Scientist: A tryptophan sits in a helix at this site, with a tyrosine-rich loop nearby. The target is a DinB-like domain-containing protein from Bacteroidota, and the design is an 88-residue minibinder.

Target: MENKLINNFVQQLKNNNEGSSWLDENFSKKLENVNEENAFIRPLPELHSVAELAAHILIWRIEGIKKLQGVKSYVTMDSPENWRTNEELKTIGWEKLKTDLLESQTELVNLLADKTDAYLEENDYVPGYSYKYLVEGLIHHDIYHLGQIGITLKLLNQKE

Starting binder: SNVSEEEIEKILKKLEDGDLDDGLEELWEVIQQLKDEIIEENGSDEEEDIQNDDSELGQLLRALRRVYRKYFRKLDPFPVKPPWDDDQ

Modelled complex:
């Protein structure tokens, strides 16, 4: 099967949204009981809410999409968009944030579907870092924060 | 060495000011030039020999690679690291 790297990346990204088999954790399932009443609650003052984590994942996926398209971006780890406030996110609303998060993954998958393995391996988005490493980073970023969302939800449920 | 301190200082200023696109590209070019100079002196293009060079050029290379990675991480919070980026 040609483009094995692309196919593997696409499958991993899809699984992070709505996977089955060997990954039992995905955004759709993890977020199914999140709503306007619990999305913006920090379980501890020094931790993030589910909405803050979702927005953080979303902005970096949007930045990854821009990088794959060669579009310049201004968002960095120091930008306010890295960690938007719960007050700001409440204005956006949880249902829109959740929809944007899930649909951005479909956009990323569609963008990758017309690339080749050689394109990802042989072109850098920053000198010394190929597109292969960018996409692997996005996959890992999903999983890392999905774990945090799980812990956040457990902590919030204990308050009951 | 053909790498000037003035050039490096200008690049570092760009990075500090937030001009990451041009700053990282320019810093990468300086890093590659330092590698070429070390290779010429050592007679080896093996990355391990370059990274372990004890000279002032080797020390400068490692310092600039640390700066490069510091600012690159502002653009990408969680990259999978290629072999040359071995600061783990």
């Amino acid at each position: 099967m040609e483009n094995k790297l692309i196919n593997n990346f696409v499958q991993q990204l899809k699984n992070n949204n709505e996977g089955s088999s060997w990954l039992d954790e995905n955004f759709s399932k993890k977020l199914e009981n999140v709503n306007e009443e619990n999305a913006f609650i920090r379980p501890l003052p020094e931790l993030h809410s589910v909405a803050e984590l979702a927005a953080h994942i979303l902005i970096w996926r949007i930045e990854g999409i821009k990088k794959l398209q060669g579009v310049k971006s201004y968002v960095t780890m120091d930008s306010p968009e890295n960690w938007r406030t719960n007050e700001e996110l409440k204005t956006i609303g949880w249902e829109k944030l959740k929809t944007d998060l899930l649909e951005s993954q479909t956009e990323l998958v569609n963008l990758l579907a017309d690339k080749t393995d050689a394109y990802l391996e042989e072109n850098d988005y920053v000198p010394g870092y190929s597109y292969k490493y960018l996409v692997e980073g996005l996959i890992h970023h999903d999983i890392y924060h999905l774990g945090q969302i799980g812990i956040t939800l457990k902590l919030l449920n204990q308050k009951e | 060495s053909n790498v000037s301190e003035e050039e490096i200082e200008k690049i570092l200023k760009k990075l500090e000011d937030g001009d990451l696109d041009d700053g990282l590209e320019e810093l990468w070019e300086v890093i590659q030039q330092l590698k070429d100079e070390i290779i010429e002196e050592n007679g080896s293009d093996e990355e391990e020999d370059i990274q372990n060079d004890d000279s002032e050029l080797g020390q400068l290379l490692r310092a600039l690679r640390r700066v490069y990675r510091k600012y690159f991480r502002k653009l990408d919070p969680f990259p999978v690291k290629p072999p040359w980026d071995d600061d783990q």

Colleague: All structures and binding outcomes here are predicted from modelled interfaces, not measured.

Scientist: Round one is E25->M/W28->N/F72->M/K74->M. In binder helix 2, E25 grazes target P127, and W28 rests on target P127 and G128. In helix 4, F72 contacts target Y125, V126 and Y129, while K74 pairs backbones with target M77 and forms a salt bridge with target D78. What happens?

Colleague: Computed binding goes down sharply, with no reliable pose. Removing two aromatic rings from that loop may contribute, but no single change can be blamed.

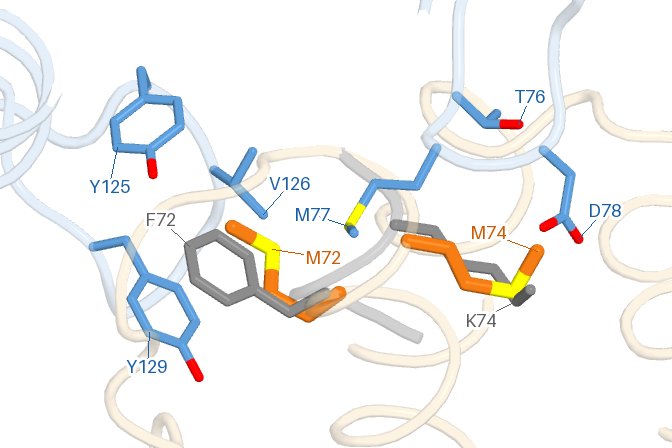
K74->M and F72->M near target M77, D78 and Y129, with old side chains gray, new ones orange and target residues blue. In every panel, a dashed line is a polar contact in that particular model; the text follows the consensus of the predictions, so the two can differ.

Scientist: What about D76->M? That aspartate, in the loop after binder helix 4, hydrogen-bonds to target Y125.

Colleague: The modelled interface holds about level. Methionine only brushes target W60, M77, Y125 and Y133, and binder L75, P77 and P82 lose contacts. The starting design stays.

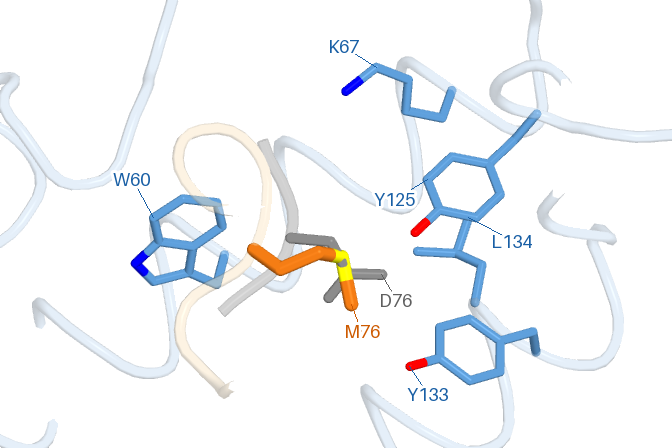
D76->M near target W60, Y125 and Y133.

Scientist: And F78->Y, where the binder loop leans on target H141?

Colleague: Computed binding goes down. Tyrosine hydrogen-bonds to target H140 and the G137 backbone, but binder P82 leaves target Y133. The new bonds may not repay the cost of stripping water from the hydroxyl.

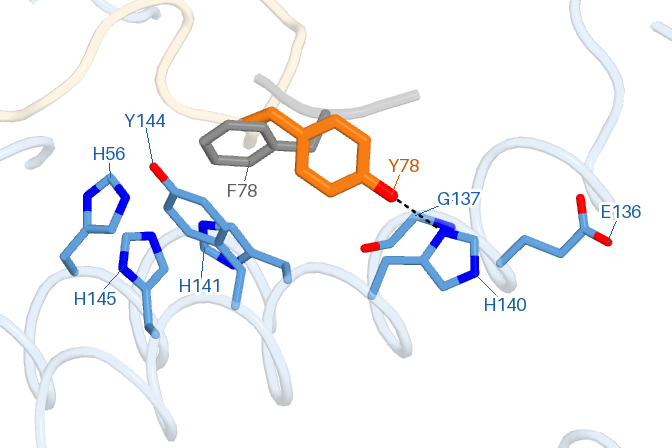
F78->Y beside target G137, H140 and H141.

Scientist: How does D76->L fare, again replacing the partner of target Y125?

Colleague: The modelled interface deteriorates. Leucine meets target K67, and the binder loop gains contacts around target G128 and Y129, but binder F72, P77 and P82 lose some packing. That rearrangement seems a poor trade.

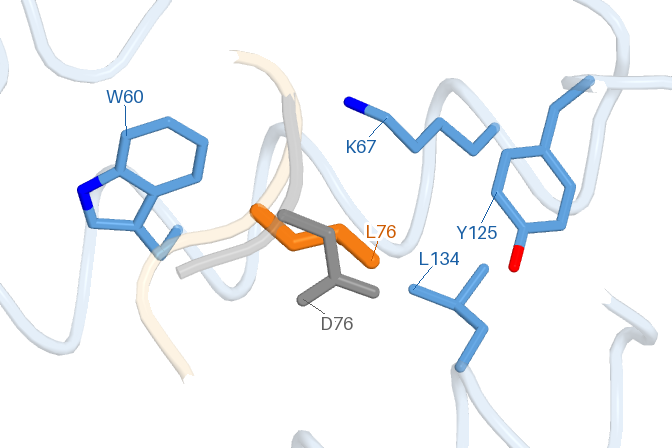
D76->L near target W60, K67 and Y125.

Scientist: Suppose F72->M comes alone, replacing the ring against target Y125, V126 and Y129.

Colleague: Down goes computed binding. Methionine reaches the same residues, so the contacts don't explain it, though a flexible chain may cost more to hold still.

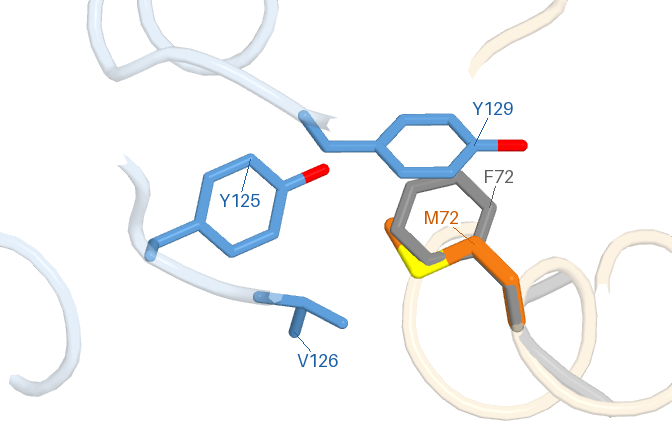
F72->M against target Y125, V126 and Y129.

Scientist: L20->V shortens a helix 2 residue that skims target T76. Does it matter?

Colleague: The modelled interface deteriorates. Valine still skims T76, so the effect looks indirect. Binder D76 switches from target Y125 to Y133, and binder L75 and P77 lose contacts, although binder D22 gains a salt bridge to target K72.

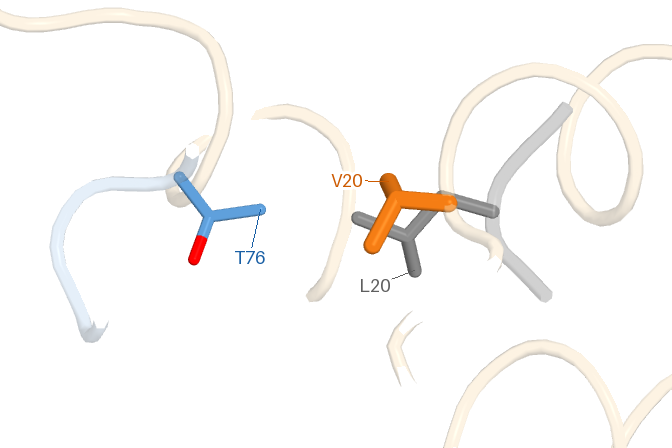
L20->V beside target T76.

Scientist: Take W28->L/R73->Y/D76->Y/P82->R. The old residues meet target P127 and G128, M77 faintly, Y125, and Y129 and Y133, respectively.

Colleague: Computed binding goes far down, and no dependable pose emerges. Disturbing both helices and the loop together may remove too much support.

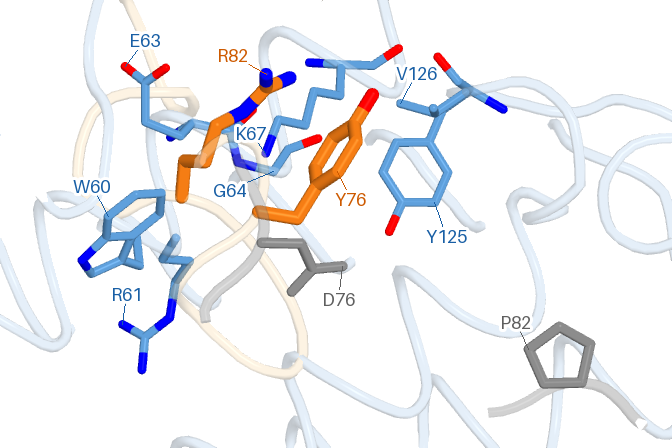
D76->Y and P82->R, laid onto the earlier pose, near target W60, K67 and Y125.

Scientist: What of Y68->F/F72->Y/K74->Y/P79->E? Y68, in helix 4, hydrogen-bonds to the target P127 backbone and lies against target Y129. Binder F72 and K74 have their starting contacts, and binder P79 has no steady partner.

Colleague: The modelled interface deteriorates badly, leaving the placement uncertain. Losing the Y68 hydroxyl and K74 charge could matter, but neither is isolated.

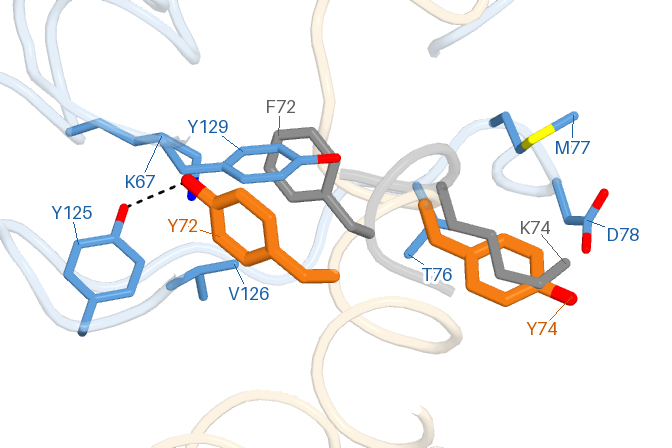
F72->Y and K74->Y near target M77, D78 and Y129.

Scientist: And Y68->G/D76->L/F78->L/D85->F? Binder Y68, D76 and D85 hydrogen-bond to target P127, Y125 and Y129, respectively, and binder F78 touches target H141.

Colleague: Computed binding goes down steeply, without a trustworthy pose. D76->L is already unfavorable alone, and glycine may loosen helix 4.

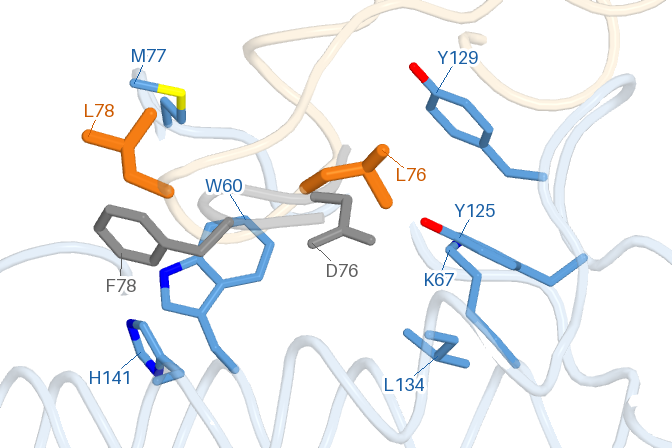
D76->L and F78->L near target W60, Y125 and H141.

Scientist: L20->S/E25->K/W28->K stays within helix 2, replacing light contacts with target T76 and P127 and the ring over target P127 and G128.

Colleague: The modelled interface deteriorates greatly, and the binder finds no settled position. Lysine may be a poor substitute for a flat ring against proline and glycine, though the other changes could share the blame.

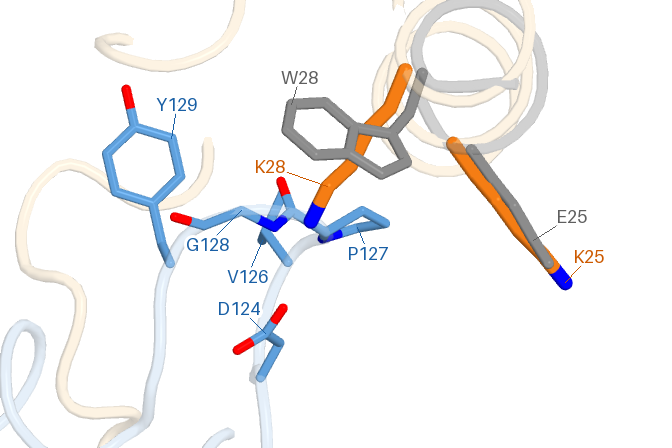
W28->K and E25->K, laid onto the earlier pose, near target P127 and G128.

Scientist: How about R73->I? That helix 4 arginine hardly reaches target M77.

Colleague: Computed binding goes down heavily, with no convincing pose. So faint a contact doesn't explain it. The start remains the best design so far.

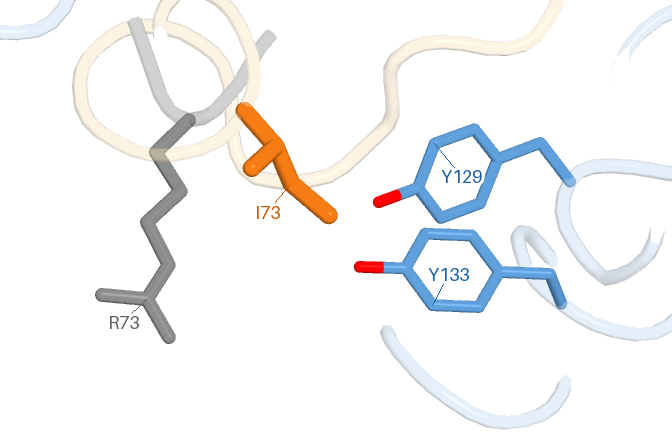
R73->I with target Y129 and Y133.

Scientist: Consider D21->Y/F72->V/P79->A. D21, in helix 2, forms a salt bridge with target K72. Binder F72 covers target Y125, V126 and Y129, and binder P79 lacks a lasting contact.

Colleague: The modelled interface improves, and all three changes carry forward. Y21 lies against target K72 and V126, V72 keeps target V126 and Y129, and A79 reaches target Y129. Binder D22 takes over the salt bridge, while binder P82 and W84 lose packing. Perhaps the new ring complements the smaller valine, but the credit belongs to the set.

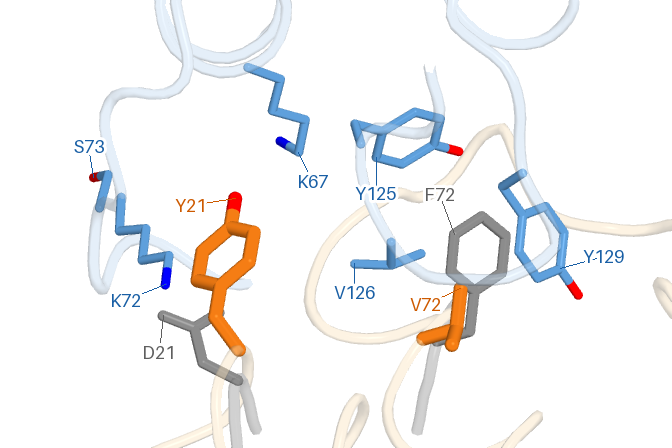
D21->Y and F72->V near target K72, V126 and Y129.

Scientist: On that design, what does K13->E/W28->Y/K74->R/D76->M do? K13, in helix 1, has no steady contact. Binder W28 meets target P127 and G128, binder K74 meets target T76, M77 and D78, and binder D76 bonds to target Y125.

Colleague: Computed binding goes up, making this the best design so far. Y28 keeps the packing, and R74 keeps the backbone bond and salt bridge. M76 nestles among target W60, K67, Y125, L134 and L138, although binder D22 loses its salt bridge and the loop loses backbone bonds to target Y133. Filling that largely hydrophobic pocket plausibly helps, but D76->M alone is neutral on the starting design, so any benefit seems to depend on context.

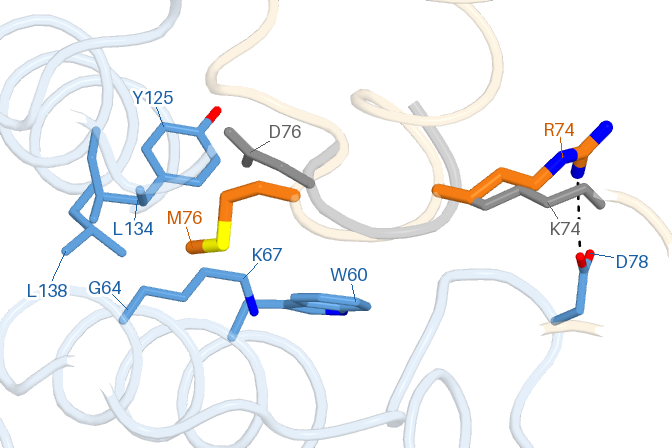
D76->M and K74->R near target W60, D78, L134 and L138.

Scientist: Then E5->D/E41->M/V80->D/K81->W? Neither helical glutamate holds the target. In the binder loop, V80 grazes target Y129, and K81 grazes target Y129 and Y133.

Colleague: The modelled interface deteriorates severely. W81 reaches target H140 and Y144, but D80 finds no partner and binder F78 leaves target W60. The bulky ring may pull the loop out of place.

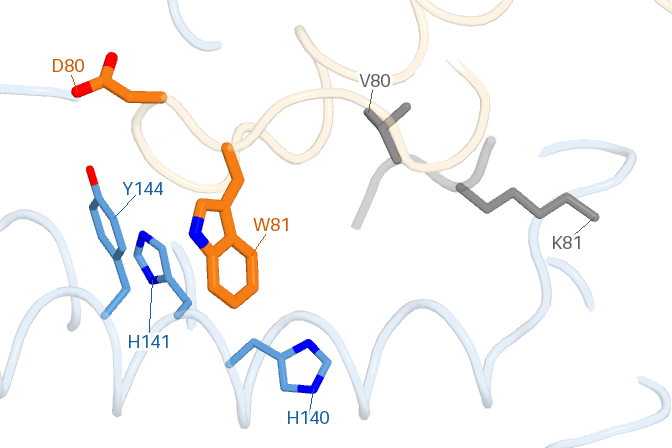
K81->W and V80->D, with the old binder laid onto the new pose, near target H140, H141 and Y144.

Scientist: What follows from D22->P/L24->F/Y68->F/K81->M? Binder Y68 bonds to target P127 and rests on target Y129. The others lightly touch target K72, V126, and Y129 and Y133, respectively.

Colleague: Computed binding goes a long way down. F68 and M81 both contact target Y129, but the hydroxyl bond is gone, P22 and F24 hold nothing, and binder Y21, L75 and M76 lose contacts. The missing bond or proline straining helix 2 could be responsible.

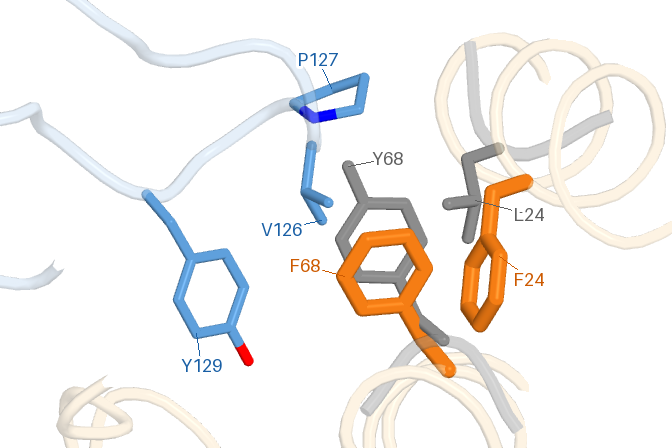
Y68->F and L24->F near target V126, P127 and Y129.

Scientist: And Q59->E, at a helix 4 position without a steady target contact?

Colleague: Computed binding is essentially unchanged, so the change isn't kept. Glutamate also has no partner, which probably explains it, though binder V80 gains a backbone bond to target Y133.

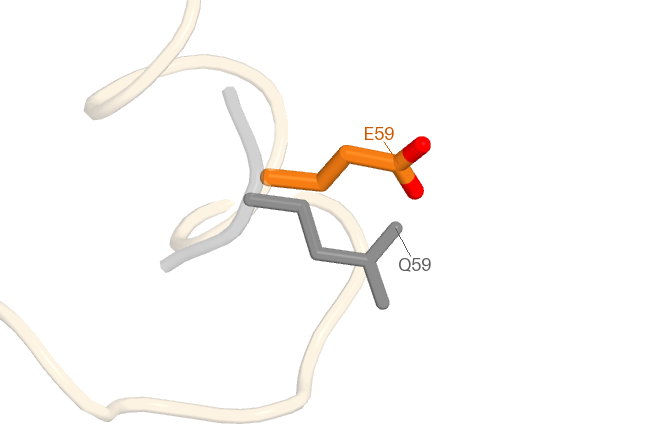
Q59->E, with no target residue close enough to draw.

Scientist: How does D22->P/L75->A/M76->F/V80->L do? Binder D22 and V80 skim target K72 and Y129, respectively, the L75 backbone bonds to target K67, and M76 fills the pocket by target W60.

Colleague: The modelled interface deteriorates sharply. F76 occupies the pocket and reaches target G64 but loses target Y125. A75 loses the backbone bond, and P22 and L80 have no stable contacts. A rigid ring may fit less well, though D22->P, shared with another large loss, is also suspect.

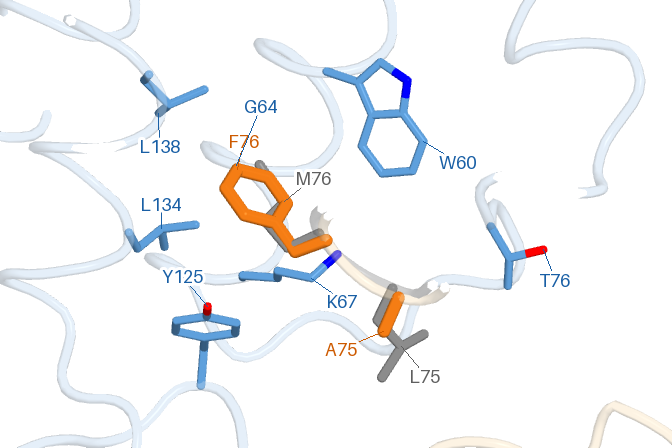
M76->F and L75->A near target W60, G64, K67 and L134.

Scientist: What about K81->Q, replacing the loop lysine that brushes target Y129 and Y133?

Colleague: Computed binding goes up, and the change is kept. Glutamine itself only grazes target Y129, but binder V80 pairs backbones with target Y133, and binder D86 also hydrogen-bonds to that tyrosine. The loop probably settles better, though the V80 bond also appears with the neutral Q59->E and seems insufficient alone.

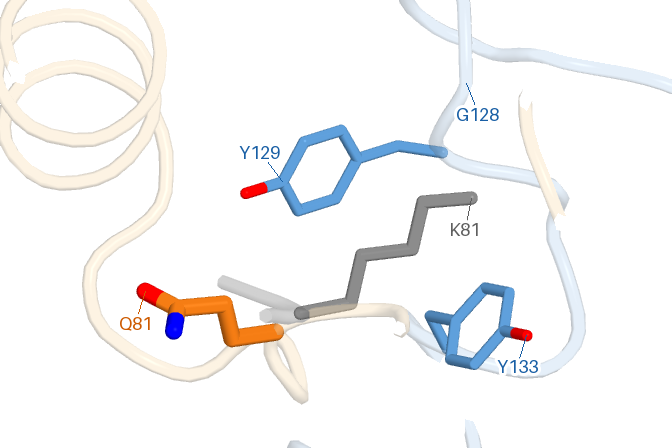
K81->Q near target G128, Y129 and Y133.

Scientist: Which design is best overall?

Colleague: That one, carrying K13->E/D21->Y/W28->Y/F72->V/K74->R/D76->M/P79->A/K81->Q. Its modelled interface improves greatly on the start and is confidently predicted.

Final binder: SNVSEEEIEKILEKLEDGDLYDGLEELYEVIQQLKDEIIEENGSDEEEDIQNDDSELGQLLRALRRVYRKYVRRLMPFAVQPPWDDDQ

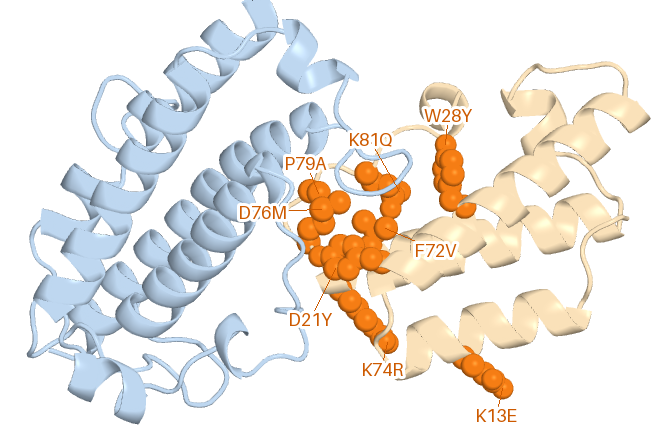
The final complex, with the target pale blue, the binder pale orange and side chains that differ from the start as orange spheres.

Scientist: So what does this target want from a binder?

Colleague: The predictions favor nonpolar loop residues against the helical patch around target W60 and L134. Binder M76 lies between target K67, Y125, Y129 and L134, binder P77 meets target W60 and M77, and binder F78 spans from target W60 to H141, with a small A79 alongside.

On the target loop from Y125 to Y129, they favor binder tyrosines at 21, 28 and 68 with a compact V72. Binder Y21 hydrogen-bonds to target Y125 and the S73 backbone, and binder Y68 to the target P127 backbone. Backbone pairing, from binder R74 to target M77 and binder V80 to target Y133, holds either side of the nonpolar stretch. Glutamine is favored over lysine at binder 81, and it is the only kept change tested alone.

In the starting design, the predictions argue against tyrosine at 78, leucine at 76, methionine at 72, valine at 20 and especially isoleucine at 73, so even lightly touching positions deserve care. More tentatively, since these come in groups, they disfavor losing the binder's ring at 28 or hydroxyl at 68, or placing proline at 22.